Student: The target is a hemerythrin domain-containing protein from Sulfurihydrogenibium.

Target sequence: MFEKEIEELIDEHKAINKVLKEFEKKLDNFTVLDAENLLNFVLTEVENHAIKEDEIFLPKVLKIYPNYDAESFSFAHSTIREEADYLKQAIKDVNLGKSKEDILKTYAKKLIRMIYDHFLEEENFFFPDIKRIKEKDGKYIMEEIDLKEEKEWL

Starting minibinder: MSELIELFKRMVRKGKSLKLYAKVMEAIKNSSPEELEELLKLPEEALKYVEDNYDDNDKKDRRLKYFLIRILYDIEIFILKYKEKQ

The two are predicted to dock like this:
Amino acid sequence: MFEKEIEELIDEHKAINKVLKEFEKKLDNFTVLDAENLLNFVLTEVENHAIKEDEIFLPKVLKIYPNYDAESFSFAHSTIREEADYLKQAIKDVNLGKSKEDILKTYAKKLIRMIYDHFLEEENFFFPDIKRIKEKDGKYIMEEIDLKEEKEWL
Amino acid sequence: MSELIELFKRMVRKGKSLKLYAKVMEAIKNSSPEELEELLKLPEEALKYVEDNYDDNDKKDRRLKYFLIRILYDIEIFILKYKEKQ
């Protein structure tokens, strides 16, 4: 279900990741200007992608499957906005002389990695779940999958 | 060793526990720089453990790795900010 819409969203992930990889190449010598450019990219292109998911895609899913857990799907979008705000404040602190420019690469690494991991979670978990929405007896259901056992750490 | 380290290990064993994550983050705010330097080593070890047993198709594995990476950077940022204010 929704395969065309999902393919378009994955294509947007690829385009965003390509730009994020260019920012990663700059991390060894990451400047205030680089951080400002990353922030602007996140607040425009990444945010517009998140809005498309939250305001266009998810309402289509909910129309046919109202029990879909849209809050879990959208949760990472608010987290990415929060981390963008932290980068914004870090840039202000550097411009005011309250922090060293070198801290900006750590904020950038975090934001970039969180975006990558969010896109992977959508592609590996959320989108496959939405594709499992099937019509049966005039209703839409989600086919179940087997769950793996939890790992024990150390 | 410390209460912080035990709380972190419990969080990892539970997996996706937002309650335990919140407790770890609160404990980080109250920890000494020495405790944080020791804690910083654990996300690296946990990441290695997850990577050694990692299944690309397992949602829980991906979420645990994502979660540990986020904590690692939060701890680094906190330590850097602490050092700048000294």

Tutor: Every structure and outcome here is a computed prediction, and none rests on measured binding.

Student: The first candidate is L42M+E76P. What do the original binder residues touch?

Tutor: L42, in helix 3, has no steady target contact, while E76, in helix 4, rests against target T106. The pair ranks lower than the starting design, with no reliable bound pose. Proline probably disrupts helix 4, though the two mutations aren't tested separately.

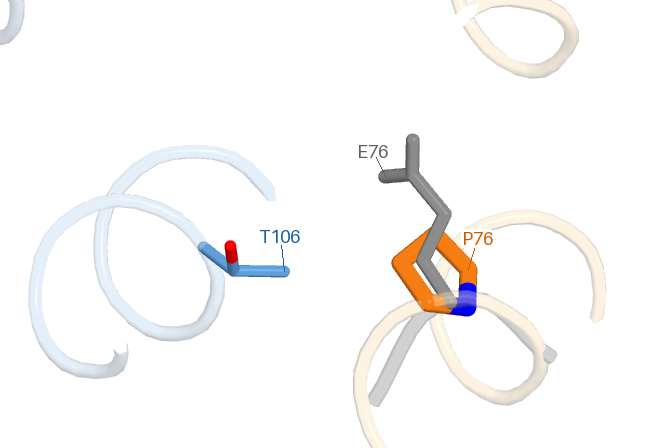
E76P beside target T106, with the old side chain gray, the new one orange and target residues blue. These views use one predicted model apiece and draw its polar contacts as dashes; some don't hold up in repeat predictions, and the text doesn't count them.

Student: What about K59W+Y73W?

Tutor: Both lie in helix 4, where K59 has no steady partner and Y73 lies against target K109 and K110. This is predicted to impair binding severely, and no dependable pose emerges. Tryptophan may be too bulky for the tyrosine's place, but W59 could also contribute.

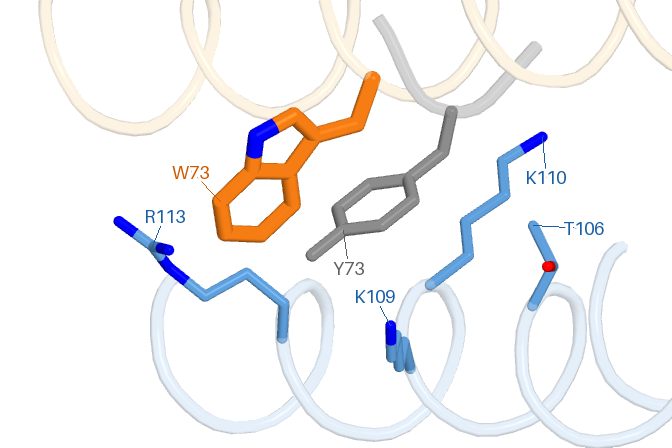
Y73W overlaid on the earlier pose, with target T106, K109, K110 and R113.

Student: And D58E?

Tutor: D58 is a loop residue without a lasting target contact. The ranking is essentially unchanged. E58 finds no partner either. Elsewhere, binder R62 gains contacts with target S72 and F126, and binder K65 with target D117, without evident benefit.

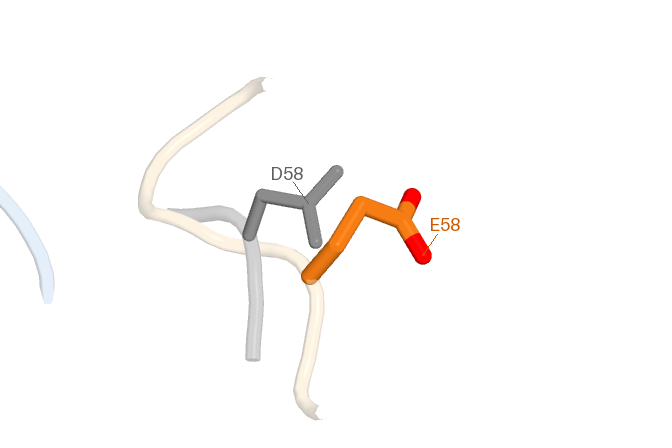
D58E, with no target residue close enough to draw.

Student: How does F8I+K60Y fare?

Tutor: Neither F8 in helix 1 nor K60 in helix 4 steadily touches the target. The candidate ranks about level with the start. Both replacements also stay out of contact, which probably explains the indifference.

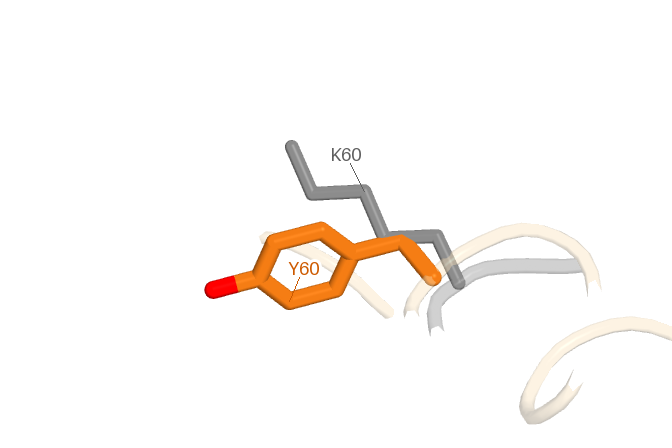
K60Y, with no target residue near enough to show.

Student: What does Y49V do?

Tutor: Y49, in helix 3, sits off the interface. Predicted binding is about the same. Valine makes no steady contact either, so the ring appears dispensable.

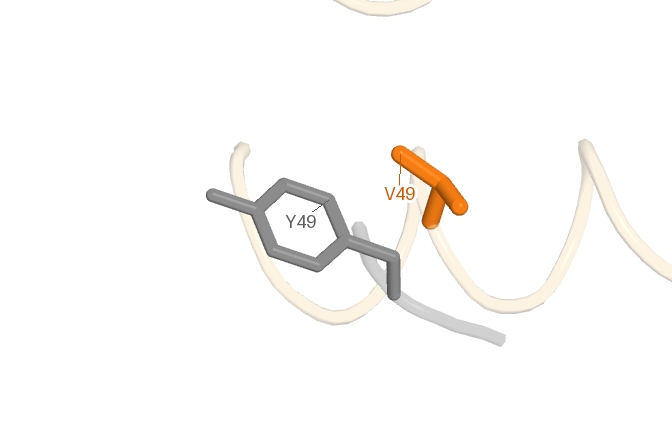
Y49V, with no target residue within drawing range.

Student: What happens with D55Y+Y73W?

Tutor: Loop residue D55 has no steady partner, and Y73 leans on target K109 and K110. This candidate ranks lower and cannot be placed with confidence. Two setbacks now share Y73W, making it the likely culprit, although it is never tested alone.

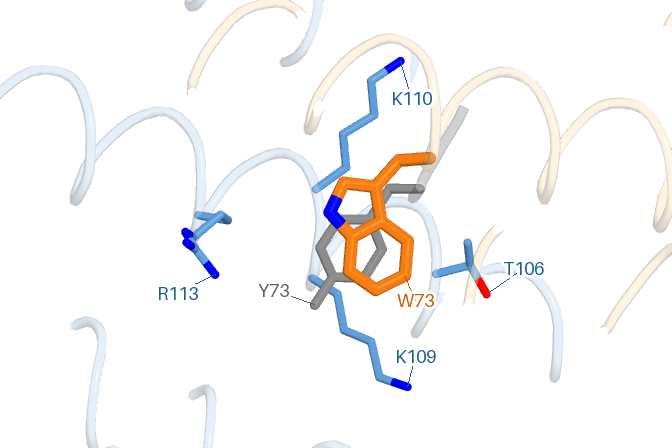
Y73W among target T106, K109, K110 and R113.

Student: And Y73D by itself?

Tutor: That replaces the same ring on target K109 and K110. It is predicted to impair binding greatly, leaving no trustworthy pose. Aspartate might seem suited to lysines, but their long hydrocarbon stems also offer a packing surface. Tyrosine probably fits that surface, with aspartate too small and tryptophan perhaps too large.

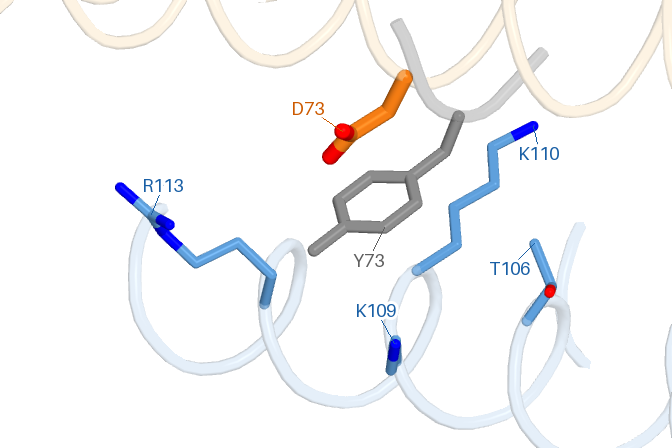
Y73D superimposed on the earlier pose, with target T106, K109, K110 and R113.

Student: What about D55K?

Tutor: It reverses the charge of a loop residue with no steady contact. The mutation is predicted to improve binding and gives the new running best. K55 still has no regular partner, but the binder shifts: its Y66 meets target E121 and its Y73 reaches target R113. Binder R70 loses its salt bridge to target E83, and binder K81 its hydrogen bond to target Y107. The benefit seems indirect, perhaps from longer-range electrostatics.

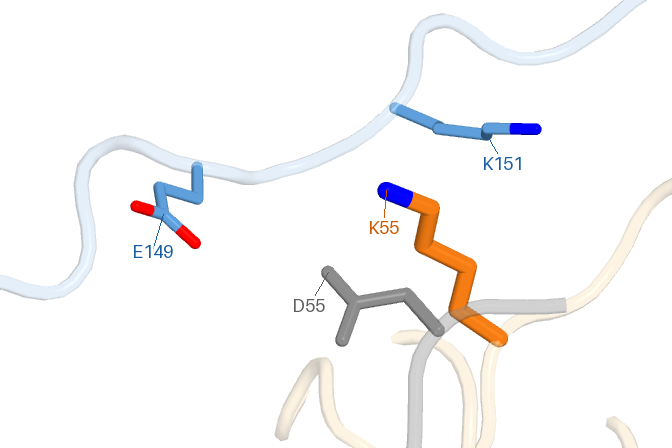
D55K near target E149 and K151.

Student: With K55 kept, what does K59R do?

Tutor: In the shifted pose, K59 rests on target F125. The candidate ranks higher and becomes the running best. R59 keeps that packing and adds a salt bridge to target D129, despite the nearby positive charge of target R132. Arginine's broad charged tip plausibly reaches the acid while its stem covers the ring. Binder R70 also regains its bridge to target E83, while binder E76 loses a hydrogen bond to target T106.

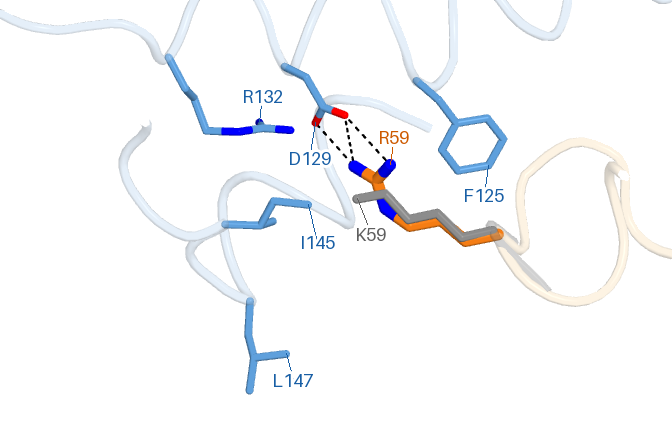
K59R with target F125, D129, R132, I145 and L147.

Student: How about R59F+R70T?

Tutor: R59 has the contacts just described. R70, also in helix 4, lies against target T79 and M114 and pairs with target E82 and E83. The ranking falls far lower. F59 still touches target F125, but T70 only grazes target K110, and the pose moves. Losing the salt bridges of both arginines is a plausible cause, though their shares can't be separated.

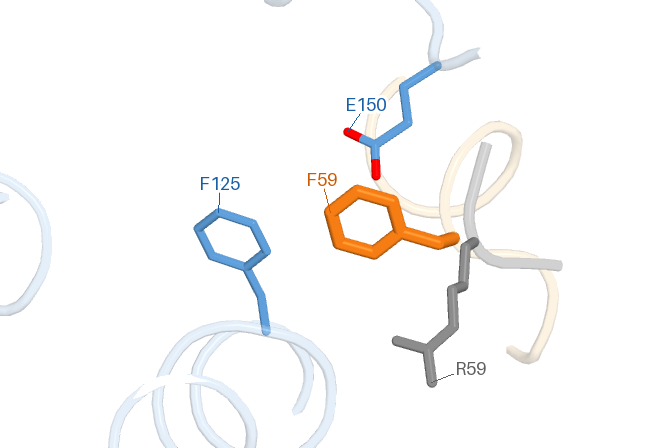
R59F beside target F125 and E150.

Student: And L64I+Y66K?

Tutor: Both are in helix 4. L64 has no steady contact, while Y66 sits against target T79, M114 and D117. Together they are predicted to improve binding, so both enter the running best. I64 stays out of contact, and K66 forms a salt bridge with target E121. Binder E76 recovers its hydrogen bond to target T106, while binder R70 lets go of target T79, E82 and E83. The new charge pair is the likelier source of the gain, but it isn't isolated.

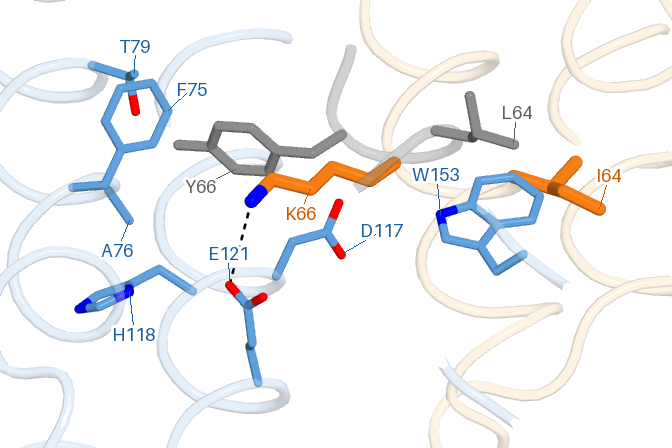
Y66K and L64I, with target residues including T79, D117, H118 and E121.

Student: What does D56K bring?

Tutor: Loop residue D56 touches target L120, makes a backbone hydrogen bond with target N124, and sits near the like charge of target D117. The mutation ranks lower. K56 merely brushes target N124 and F125. Losing the packing and hydrogen bond apparently outweighs any relief from repulsion.

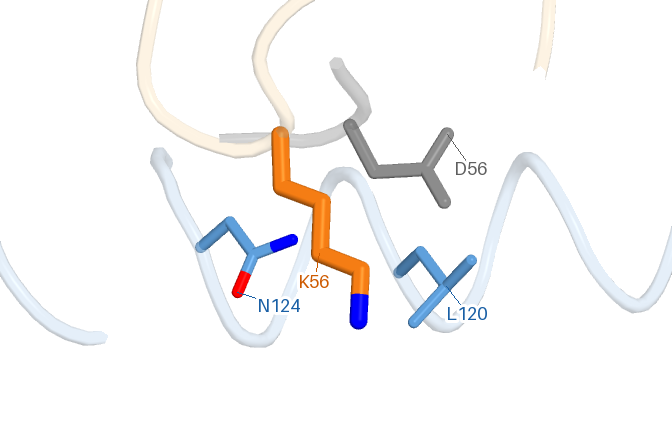
D56K next to target L120 and N124.

Student: What about R70Y?

Tutor: By now R70 only skims target K110. Predicted binding hardly changes, so arginine stays. Y70 settles against target M114, but that added packing seems to count for little.

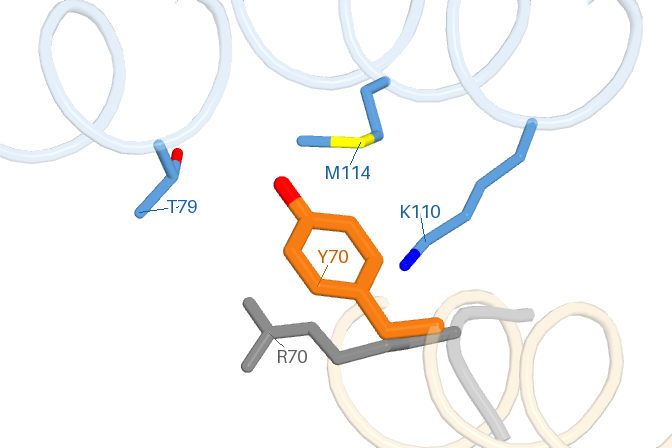
R70Y with target T79, K110 and M114.

Student: And I77Q?

Tutor: I77, in helix 4, nestles against target T106 and Y107. Glutamine ranks far lower, with no reliable pose. A polar amide is probably a poor substitute for a branched hydrophobic side chain on this patch.

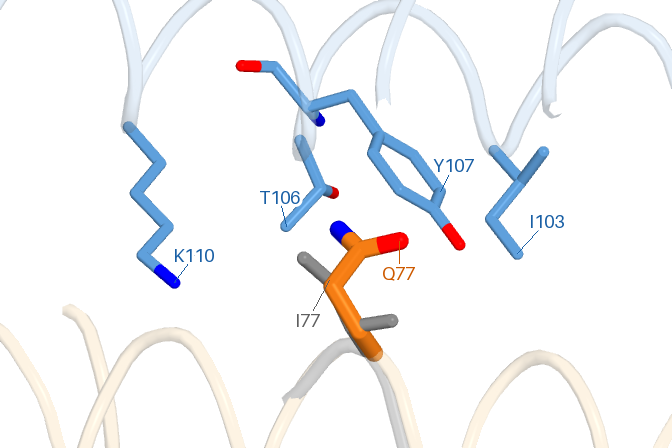
I77Q overlaid on the earlier pose, with target I103, T106, Y107 and K110.

Student: How does N53Q+D58M do?

Tutor: N53, in helix 3, has no steady contact, and loop residue D58 now lightly touches target F125. The pair is predicted to impair binding sharply. Q53 stays out of contact, while M58 presses on target F125 and the binder shifts. Despite gains elsewhere, binder D56 loses its hydrogen bond to target N124, and binder R62 its hydrogen bond and salt bridge to target D117. Those losses may explain the drop, though neither mutation can be singled out.

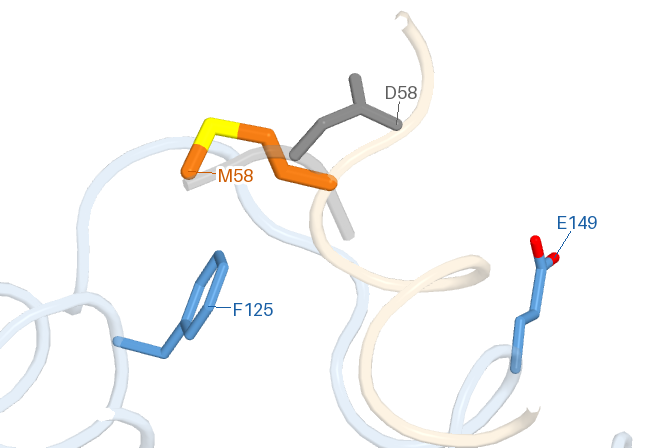
D58M near target F125 and E149.

Student: What about I64V?

Tutor: I64 has no lasting target contact. The candidate ranks about the same, and isoleucine is retained. Valine makes none either, suggesting that this position tolerates modest changes in hydrophobic size.

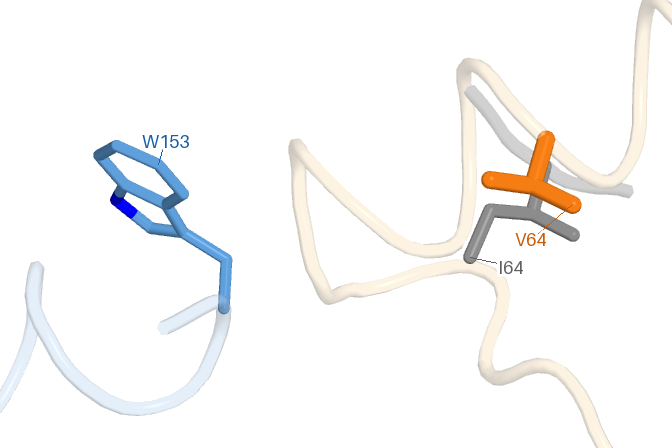
I64V with target W153.

Student: And R62P?

Tutor: R62, in helix 4, lies against target D117 and F125, forming a salt bridge with D117 and a hydrogen bond to its backbone. Predicted binding is severely impaired. P62 keeps only the contact with target F125. Proline removes those polar links and may also distort the helix.

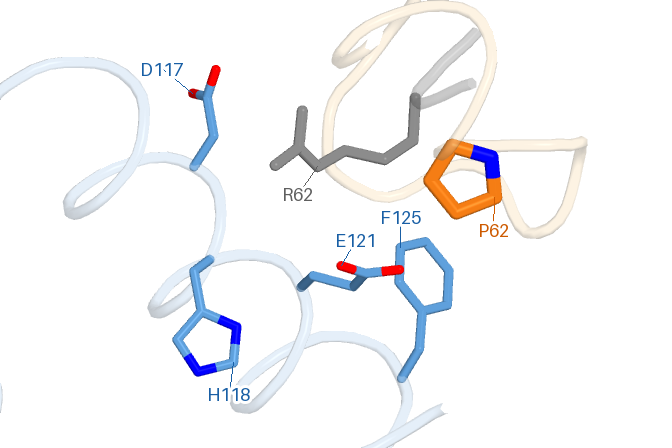
R62P with target D117, H118, E121 and F125.

Student: What happens with E76D+E84D?

Tutor: Both glutamates are in helix 4. E76 touches and hydrogen-bonds to target T106, while E84 hydrogen-bonds to target S99 and the backbone of target K100. The pair ranks lower. D76 still touches target T106, and D84 gains a salt bridge to target K100, but the hydrogen bonds disappear. The shorter side chains probably cannot reach, though either mutation could dominate.

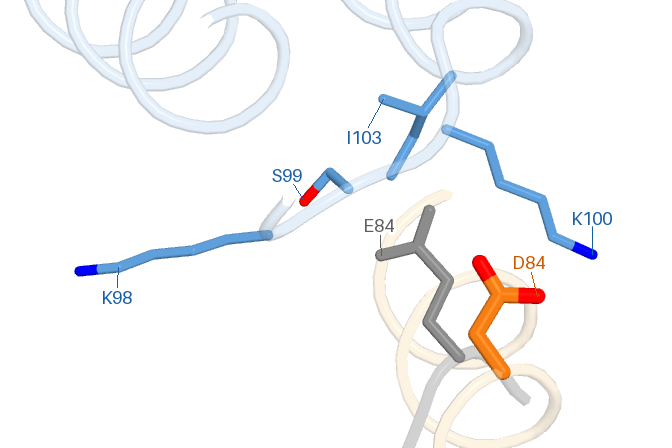
E84D with target K98, S99, K100 and I103.

Student: Which design is best overall?

Tutor: The one carrying D55K+K59R+L64I+Y66K. It ranks far higher than the start, with a confidently predicted interface.

Its sequence is: MSELIELFKRMVRKGKSLKLYAKVMEAIKNSSPEELEELLKLPEEALKYVEDNYKDNDRKDRRIKKFLIRILYDIEIFILKYKEKQ

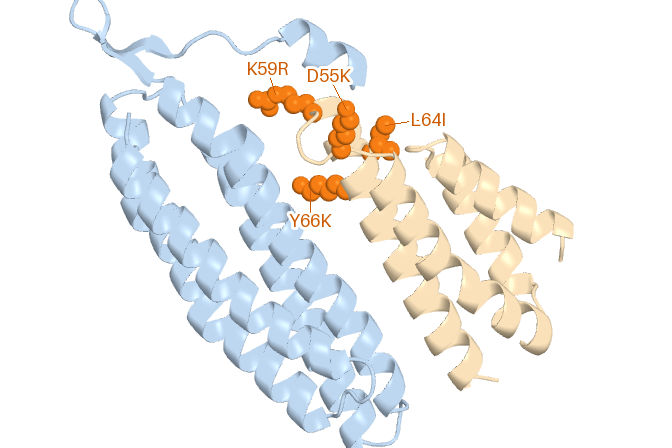
The whole final complex, with the target pale blue, the binder pale orange and side chains that differ from the start as orange spheres.

Student: So what does this target want from a binder?

Tutor: The predictions favor a helix with a close-fitting middle and well-placed charges on either side. In the middle, binder Y73 lays its ring along target K109, K110 and R113, and hydrophobic I77 covers target T106 and Y107. Binder I69 and L80 extend this packing, and binder D74 and E51 pair with target K110 and R113 respectively, though these four are untested.

Toward the start of helix 4, the predictions favor positive side chains facing the target's acids: binder R59 with target D129 and E150, binder R62 with target D117, and probably binder K66 with target E121. Both arginines also rest on target F125. In the preceding loop, lysine is preferred at 55 but aspartate at 56, so adding positive charge is no general rule. Further along, binder positions 76 and 84 appear to suit glutamates long enough to make hydrogen bonds.

The predictions argue against proline in helix 4, aspartate or probably tryptophan at 73, and glutamine at 77. They also discourage extra packing that comes at the expense of the polar links to target D117 and N124.